# Antibody substitutions against a mycobacterial alanine and proline rich membrane protein

The surface this antibody Fv covered was mostly helical, with neighboring loops, and mixed aromatic and aliphatic side chains with polar and charged ones. It belonged to an alanine and proline rich membrane protein from Mycobacterium, of which the sequence here may be one domain. All structures and effects on binding below came from computational prediction, with nothing measured at the bench.

Target sequence: MATLAVAIVGWFRPVPTSKPPAAPTYTSQQVADAKAKVCAAYEKVHEAVQTNFARDKGTDPNQQLLVAVTGQQALVAGSVYLQTTLSEQPAAPPDLTAAVRKLIDVFQSLTIEYLNGRGSPDVDPSLRAGDEATLAIEGICK

Starting Fv: VH: QVQLQESGPGLVKPSQTLSLTCSFSGFSLSTPSQGVGWIRQPSGKGLEWLAHIFYNDQKGYNPSLKSRLTISKDTSKNQVSLKITSVTAADTAVYFCAHSRGFMGVIAYWGQGTLVTVSS VL: DIQMTQSTSSLSASVGDRVTITCRASQSLYYPVNWYQQKPGKAVKLLIYYTSSLQSGVPSRFSGSGSGTDYTLTISSLQQEDFATYFCQQHSLAPSTFGQGTKLEIK

Computed backbone of the complex, before any changes:
């Protein structure tokens, strides 16, 4: 049940206070190091998923099932690896962290849909979201 | 903005090696989601996927042709090459290169194609 | 290999008609289908990706749908520039394969 919240900004004026707490600060080097680690993790995960989805399935139904299972396994392992990397890299730029979280959500959603025996059109929104997240991550990491 | 152009020999004799080059602009093979593929179309017939290459040099080949195909890239020149060995008349076709994007490798942009005729 | 069959090789239609082009996979697809337009002398153009997503710059009169083995491309009100050959593709299962094409001709 979504409620549209209306912000009543015009009649409330914030009073300046003495105490906004300082956000954690990271040096430029700490940010760069964290970004590099998240980008490297993304690249490994993308390769694993791409490899397993692009694998030759042949005509044998057992081979086809095996490739489908390893593709889904790559999505699950990739989501966990990225989540762990993000928790270890709090200095990563917020836009990178947000894009990677979107990709994690996509991998988890796709896995659940495939496990339920679903495909298109049920997976289409997740595939589009995955493309958007992938483009955003790669734009930041380049 | 994305543009691809194929170049090839036009005419190749049977048993020789066909070499094709795809020159592209508007993207580079510098990120994991970017790829380049080759597709061919014999006269009056359907499209046949041949090969694909990604930024990390990961490659895929059509299994029915794999022993005769080699795909490679030159990232600094924004070029991808395809070689087909031991050609026959069956290899006469229009050859397209194409840009793939996204997580599932959607083929988004195609070149105009180049005709290759295999004839003695 | 997954065969993609477009049972109709040629369709005749008039400007303004609603046109449906069908594509059948030889086995159920878990990964989506793409649709392409080919005109003589022009580059092949992506229309629909992931079964139903419209490529940037493609008019909204084009739509796609399908699941399992059966997929369709629909043009809601045919325009003069839509006379072309249309191909479906499954891409996520190696080798990627295309339908034979459906040529849409002016009546």
């Amino acid at each position: 049940m979504a409620t549209l919240a209306v912000a009543i900004v015009g009649w409330f004026r914030p009073v300046p206070t003495s105490k906004p707490p300082a956000a954690p600060t990271y040096t430029s080097q700490q940010v760069a190091d964290a970004k590099a680690k998240v980008c490297a993790a993304y690249e490994k995960v993308h390769e694993a998923v791409q490899t397993n989805f692009a694998r030759d399935k042949g005509t044998d139904p057992n081979q086809q099932l095996l490739v489908a299972v390893t593709g889904q396994q790559a999505l699950v392992a990739g989501s966990v690896y990225l989540q762990t990397t993000l928790s270890e890299q709090p200095a990563a730029p917020p836009d990178l962290t947000a894009a990677v979280r979107k990709l994690i959500d996509v991998f988890q959603s796709l896995t659940i849909e495939y496990l339920n025996g679903r495909g298109s059109p049920d997976v289409d929104p997740s595939l589009r979201a995955g493309d958007e997240a992938t483009l955003a991550i790669e734009g930041i990491c380049k | 903005q994305v543009q691809l152009q194929e170049s090839g020999p036009g005419l190749v004799k049977p048993s020789q090696t066909l070499s094709l080059t795809c020159s592209f602009s508007g993207f580079s093979l510098s990120t994991p989601s970017q790829g380049v593929g080759w597709i061919r179309q014999p006269s009056g017939k359907g499209l046949e996927w041949l090969a694909h290459i990604f930024y990390n040099d990961q490659k895929g080949y059509n299994p029915s042709l794999k022993s005769r195909l080699t795909i490679s890239k030159d990232t600094s020149k924004n070029q991808v090459s395809l070689k087909i060995t031991s050609v026959t008349a069956a290899d006469t076709a229009v050859y397209f290169c194409a840009h793939s994007r996204g997580f599932m490798g959607v083929i988004a942009y195609w070149g105009q194609g180049t005709l290759v005729t295999v004839s003695s | 290999d997954i065969q993609m069959t477009q049972s109709t090789s040629s369709l005749s239609a008039s400007v303004g008609d609603r046109v449906t082009i069908t594509c059948r996979a030889s086995q159920s697809l878990y990964y989506p289908v793409n649709w392409y337009q080919q005109k003589p002398g022009k580059a092949v153009k992506l229309l629909i990706y992931y079964t139903s997503s419209l490529q940037s710059g493609v008019p909204s009169r084009f739509s796609g749908s399908g699941s399992g083995t059966d997929y369709t491309l629909t043009i809601s009100s045919l325009q003069q520039e839509d006379f072309a050959t249309y191909f479906c593709q499954q891409h996520s299962l190696a080798p990627s394969t295309f339908g034979q094409g459906t040529k849409l001709e002016i009546k």

Numbering runs sequentially along each chain and follows no antibody scheme. Antibody residues are marked heavy-chain or light-chain, and unmarked residues belong to the target. A script chose the substitutions, and each round was built on the running best and compared with it.

## Round 1: heavy-chain Q34R

Heavy-chain Gln34, in CDR-H1, had no consistent contact with the target. With arginine there, predicted affinity was about the same, and the starting design remained the running best. The longer side chain only grazed Leu135, probably too lightly to matter.

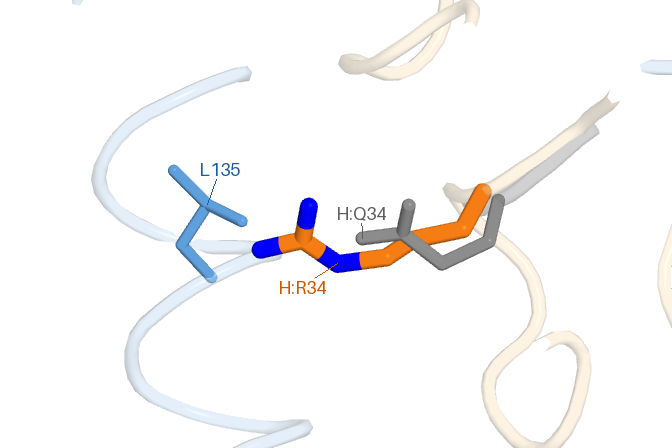
Heavy-chain Q34R beside Leu135, with the old side chain in gray, the new one in orange and the target in blue. Throughout, dashed lines are the polar contacts of just the one model drawn; the discussion ignores those that don't recur across predictions.

## Round 2: heavy-chain P32M/S33T/F54G

In CDR-H1, heavy-chain Pro32 rested against Tyr42, His46 and Glu138, while heavy-chain Ser33 hydrogen-bonded to Glu138 through its backbone and hydroxyl. In CDR-H2, heavy-chain Phe54 lay against Gln50. Predicted affinity fell, and the set was dropped.

The methionine packed against Tyr42, Glu43 and His46, and the threonine preserved the hydrogen bonding to Glu138. Glycine, having no side chain, gave up the Gln50 contact. That loss was a plausible cause, but it could not be separated from the other changes.

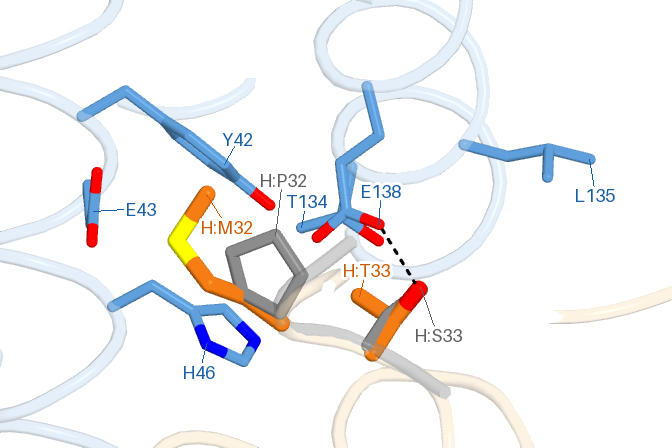
Heavy-chain P32M/S33T with Tyr42, Glu43, His46 and Glu138.

## Round 3: heavy-chain N56V and light-chain Y30R/Y31F

Heavy-chain Asn56 in CDR-H2 brushed Glu47 and Gln50. In CDR-L1, light-chain Tyr30 leaned on Tyr114, and light-chain Tyr31 on Phe53 and Tyr114. The substitutions left predicted affinity essentially level and were not kept.

The valine packed against Glu47, the phenylalanine retained the aromatic contacts, and the arginine stayed on Tyr114 while its backbone bonded to that of Ser120. Heavy-chain Tyr55 lost its hydrogen bond to Glu43. With the packing largely preserved, gains and losses may have balanced.

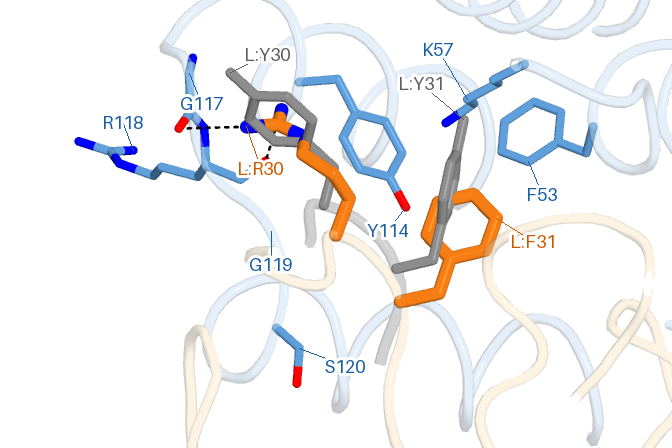
Light-chain Y30R/Y31F near Phe53, Lys57, Tyr114 and Ser120.

## Round 4: heavy-chain T31N/S33K/M104V

Heavy-chain Thr31 and Ser33 each hydrogen-bonded to Glu138, and heavy-chain Met104 in CDR-H3 sat against Leu127. Predicted affinity fell sharply, so the starting design stayed.

The lysine formed salt bridges with Glu43 and Glu138, but the asparagine lost hold of the target and heavy-chain Pro32 lost its packing. The shorter valine left Leu127 and merely skimmed Phe53. Apparently the new charge pairs could not make up for the lost close fit.

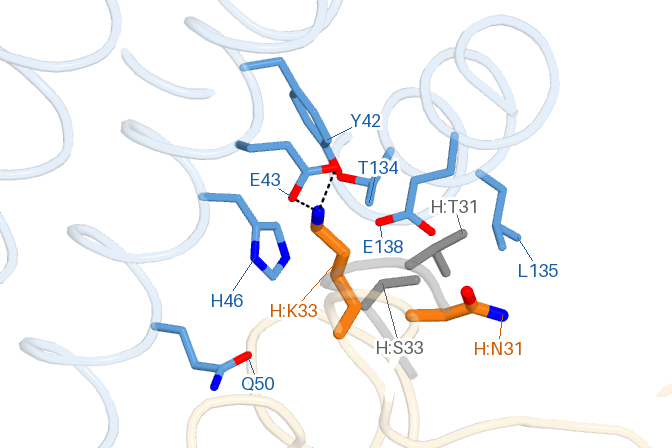
Heavy-chain T31N/S33K with Tyr42, Glu43, His46 and Glu138.

## Round 5: heavy-chain G60N

Heavy-chain Gly60, in CDR-H2, made no lasting contact with the target. Asparagine made predicted affinity rise, and this design became the running best.

The new side chain only just reached Ala54, so the benefit may have been indirect. Heavy-chain Gln58 gained a hydrogen bond to the Gln50 backbone, heavy-chain Pro63 met Asp56, and heavy-chain Phe103 met Gly130, although light-chain Leu93 left Lys57. Replacing a flexible glycine could have settled the loop in a more useful position.

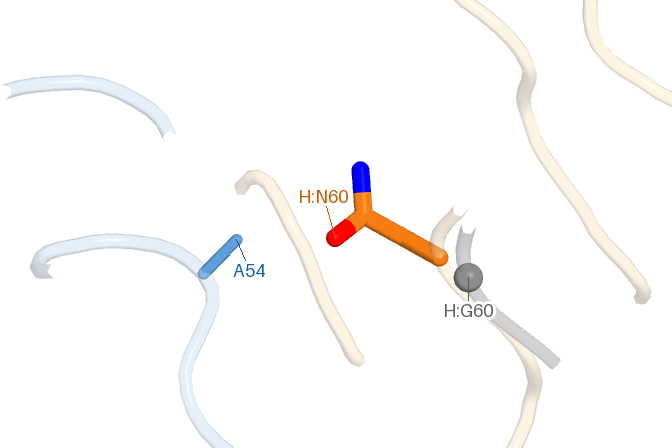
Heavy-chain G60N next to Ala54.

## Round 6: heavy-chain S33D and light-chain L93K

Heavy-chain Ser33 still bonded to Glu138, and light-chain Leu93 in CDR-L3 now lay against Gln50, Phe53 and Ala54. A large fall in predicted affinity followed, and the pair was discarded.

The aspartate bonded to His46 instead of Glu138, as might be expected when like charges repel. The lysine abandoned the leucine's largely nonpolar patch and only grazed Gln64, while heavy-chain Gln58 lost its hold on Gln50 and Thr51. Either substitution could have done the damage.

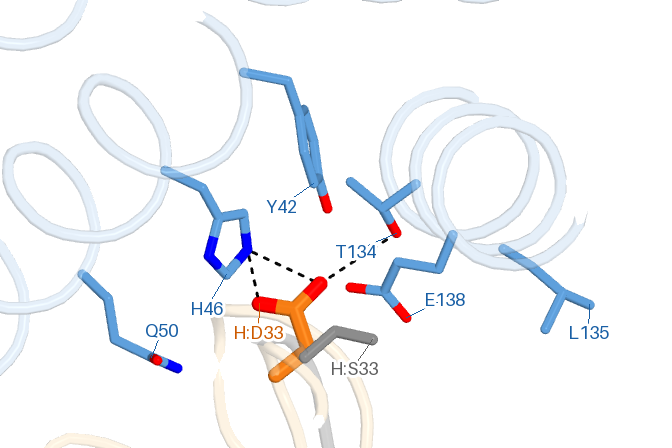
Heavy-chain S33D with His46, Gln50 and Glu138.

## Round 7: heavy-chain P32Y

In the running best, heavy-chain Pro32 nestled among Tyr42, Glu43, His46 and Glu138, with a backbone hydrogen bond to Gln50. Predicted affinity fell with tyrosine, so proline stayed.

The larger ring reached Cys141, but this position no longer engaged His46 or Gln50, and heavy-chain Thr31 stopped packing on Glu138. Other residues picked up contacts with His46, evidently not enough to compensate. This isolated substitution suggested that the site suited a compact, rigid residue.

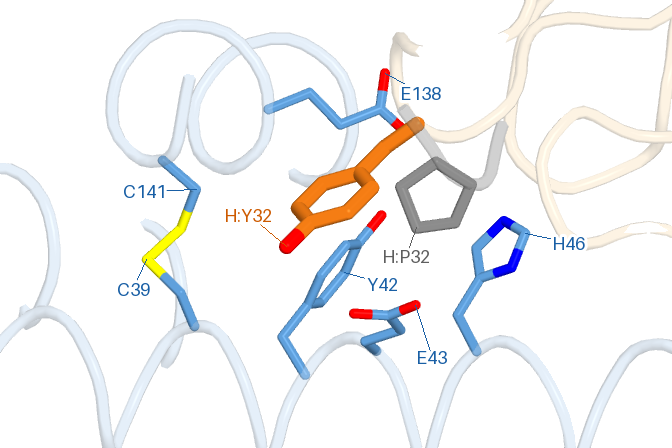
Heavy-chain P32Y among Tyr42, Glu43, His46, Glu138 and Cys141.

## Round 8: light-chain Y31I/Y50R

Light-chain Tyr31 now touched Lys57, while light-chain Tyr50 in CDR-L2 spread across Asp124, Leu127, Arg128 and Asp131. The result was a fall in predicted affinity, and neither substitution was retained.

The arginine formed a salt bridge with Asp131 and stayed on Arg128, but no longer covered Asp124 or Leu127. The isoleucine made only glancing contact with Ser120 and Leu127, and heavy-chain Met104 also came off Leu127. Broad packing along this helix was probably worth more than the added charge pair.

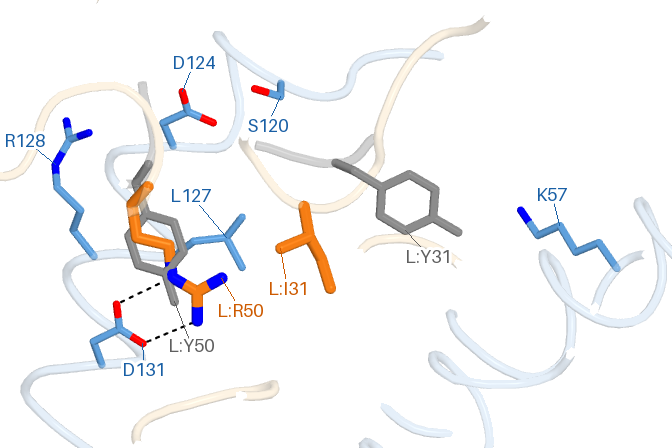
Light-chain Y31I/Y50R with Lys57, Leu127, Arg128 and Asp131.

## Round 9: heavy-chain S33R/N56F/Q58P

Heavy-chain Ser33 bonded to Glu138, heavy-chain Asn56 brushed Glu47 and Gln50, and heavy-chain Gln58 bonded to Thr51 and the Gln50 backbone. Predicted affinity fell steeply, leaving the running best unchanged.

The arginine paired with Glu138, though without the serine's backbone bond, and the phenylalanine rested on Glu47. Proline cannot donate hydrogen bonds and kept only a faint contact with Thr51. Lost hydrogen bonding in either loop could have explained the result.

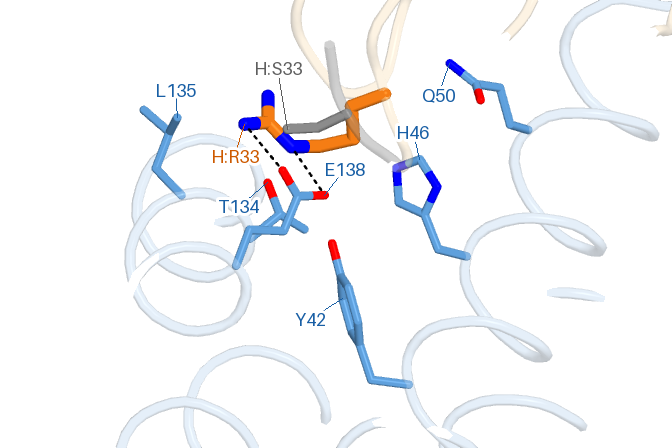
Heavy-chain S33R with His46, Thr134, Leu135 and Glu138.

## Round 10: heavy-chain F54Y

The ring of heavy-chain Phe54 lay against Gln50. Adding a hydroxyl made no clear difference to predicted affinity, and phenylalanine stayed. Tyrosine kept the same packing, although heavy-chain Gln58 lost its bond to Thr51 and heavy-chain Pro63 left Asp56. The ring itself seemed to be the useful part, consistent with the glycine in round 2.

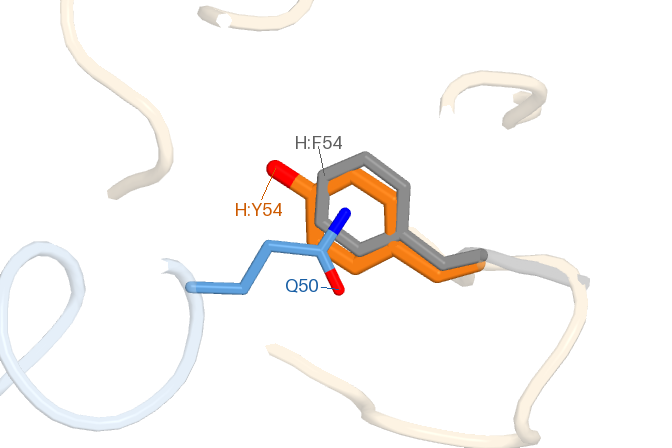
Heavy-chain F54Y beside Gln50.

## Round 11: heavy-chain S28E and light-chain S53W

Heavy-chain Ser28 in CDR-H1 had no stable partner on the target, and light-chain Ser53 in CDR-L2 hydrogen-bonded to Arg128. Predicted affinity held roughly steady, so the pair was not carried forward.

The glutamate found no partner either. The tryptophan packed against Arg128, perhaps an even trade for the hydrogen bond, since aromatic rings pair well with arginine.

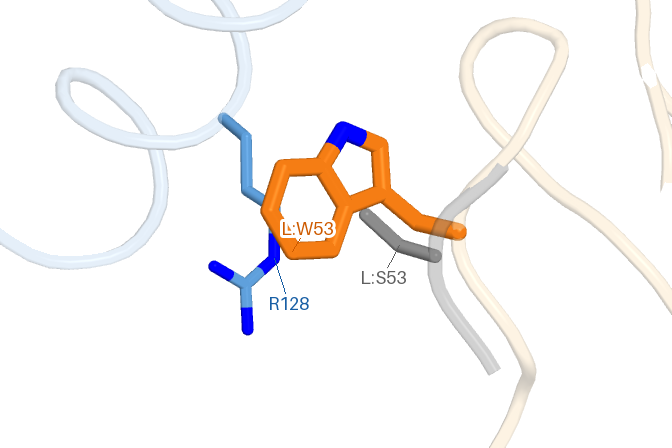
Light-chain S53W beside Arg128.

## Round 12: light-chain T51K

Light-chain Thr51, in CDR-L2, hydrogen-bonded to Asp124. With lysine in its place, predicted affinity fell a long way, and the substitution was rejected.

The lysine did form a salt bridge with Asp124. Across the interface, however, heavy-chain Pro32 left His46, heavy-chain Ser33 lost its backbone bond to Glu138, and heavy-chain Gln58 lost its bond to the Gln50 backbone. Making room for a long side chain may have shifted the whole Fv.

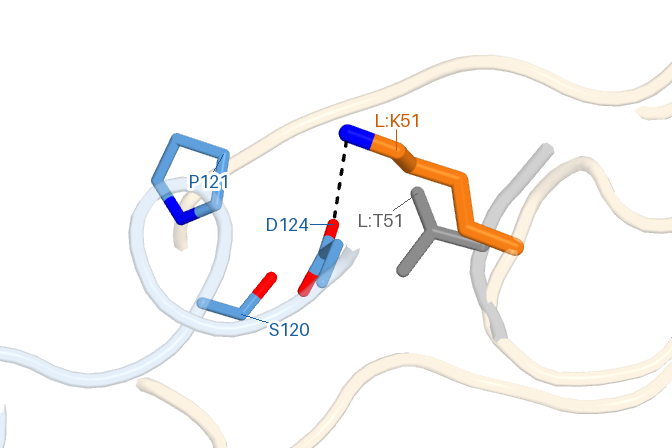
Light-chain T51K with Ser120, Pro121 and Asp124.

## Round 13: heavy-chain S100G and light-chain P32F

Heavy-chain Ser100 in CDR-H3 made no regular target contact, while light-chain Pro32 in CDR-L1 rested on Leu127. Predicted affinity fell heavily, and the running best stood.

The glycine likewise made no contact, the phenylalanine still touched Leu127, and heavy-chain Gln58 lost its bond to the Gln50 backbone. These contacts did not explain so large a fall. Adding glycine and removing proline can each loosen a loop, which was one possibility.

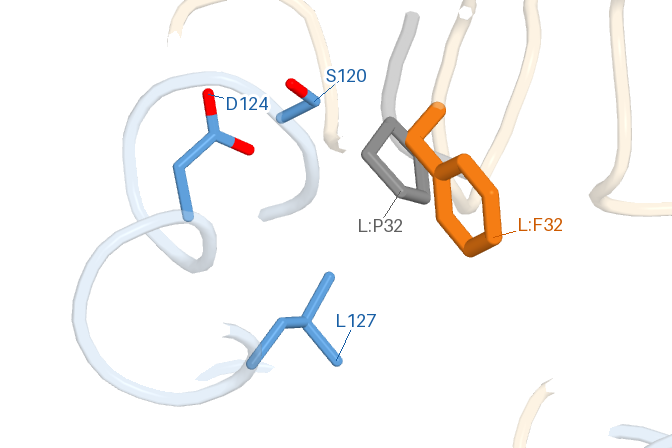
Light-chain P32F with Ser120, Asp124 and Leu127.

## Round 14: heavy-chain Q34N and light-chain L29I

Heavy-chain Gln34 still lacked a target partner, and light-chain Leu29 in CDR-L1 was hydrogen-bonded to Ser120, backbone to backbone. Predicted affinity rose, and both substitutions joined heavy-chain G60N in the running best.

The asparagine made no steady contact and the isoleucine only brushed Ser120, so local contacts did not account for the rise. In CDR-H2, heavy-chain Asn56 gained hydrogen bonds to Glu47 and Gln50, and heavy-chain Gln58 switched from the backbone of Gln50 to its side chain. An indirect adjustment of the fit seemed plausible, with neither substitution individually creditable.

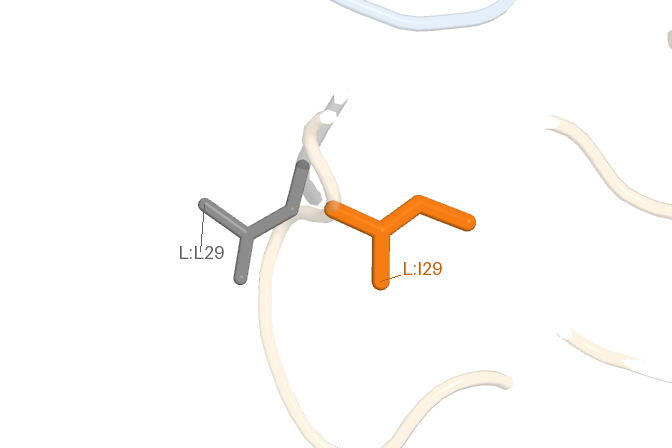
Light-chain L29I, with no target residue near enough to be drawn.

## Round 15: light-chain T51S/S92D/P95T

Light-chain Thr51 touched Pro121 and bonded to Asp124. In CDR-L3, light-chain Ser92 hydrogen-bonded to Lys57, and light-chain Pro95 had no persistent contact. The set brought a rise in predicted affinity and became the running best.

The serine kept the Asp124 bond, the aspartate formed a salt bridge with Lys57, and the threonine remained unengaged. Heavy-chain Phe103 traded Thr134 for Leu110 and Leu127, and heavy-chain Tyr55 settled against His46, while heavy-chain Gln58 lost its bond to Thr51. A charge pair made with little added bulk may have helped, as may the nonpolar packing, but the contributions were not separated.

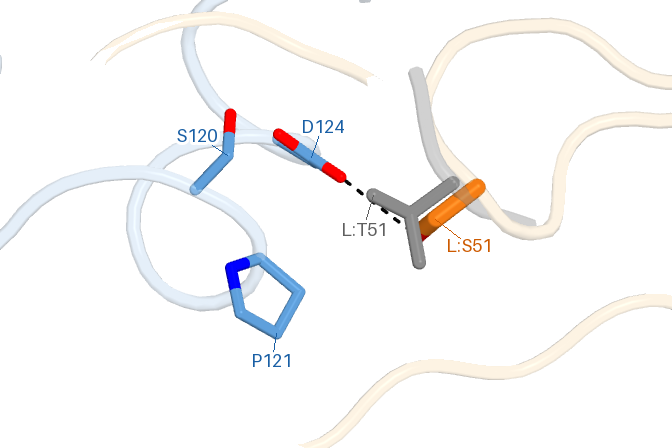
Light-chain T51S with Ser120, Pro121 and Asp124.

## The resulting design

The round 15 design was the overall best, carrying heavy-chain Q34N/G60N and light-chain L29I/T51S/S92D/P95T. Its predicted affinity was far above the start, and its interface was modelled with confidence.

Final Fv: VH: QVQLQESGPGLVKPSQTLSLTCSFSGFSLSTPSNGVGWIRQPSGKGLEWLAHIFYNDQKNYNPSLKSRLTISKDTSKNQVSLKITSVTAADTAVYFCAHSRGFMGVIAYWGQGTLVTVSS VL: DIQMTQSTSSLSASVGDRVTITCRASQSIYYPVNWYQQKPGKAVKLLIYYSSSLQSGVPSRFSGSGSGTDYTLTISSLQQEDFATYFCQQHDLATSTFGQGTKLEIK

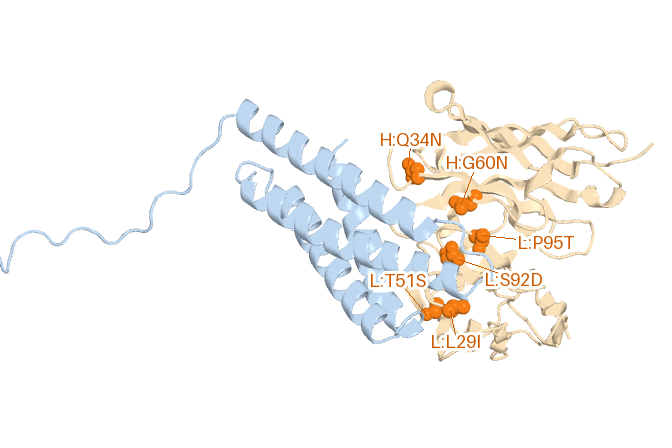
The whole final complex, with the target in pale blue, the antibody in pale orange and side chains that differ from the start as orange spheres.

## What this target wants from a binder

The predictions favored nonpolar cover around Leu127. Heavy-chain Phe103 spanned Phe107, Leu110 and Leu127, supported by heavy-chain Met104 and light-chain Pro32 and Tyr50. Phe53 and Tyr114 were covered by light-chain Tyr30, Tyr31 and Leu93, where replacements that preserved the packing were tolerated.

Around that packing, the favored designs used compact polar side chains: heavy-chain Ser33 at Glu138, heavy-chain Asn60 at the Ala54 backbone, light-chain Ser51 at Asp124 and light-chain Asp92 at Lys57. They also kept heavy-chain Pro32 against Tyr42 and His46, with an aromatic ring at heavy-chain position 54 and the amides of heavy-chain Asn56 and Gln58 around Gln50.

The predictions disfavored tyrosine at heavy-chain position 32 and lysine at light-chain position 51, each tested alone. Every design with a charge at heavy-chain position 33 also fell sharply in predicted affinity, though always alongside other substitutions. On this surface, the predictions favor preserving close packing and hydrogen bonds, and avoiding long charged side chains that gain a salt bridge at their expense.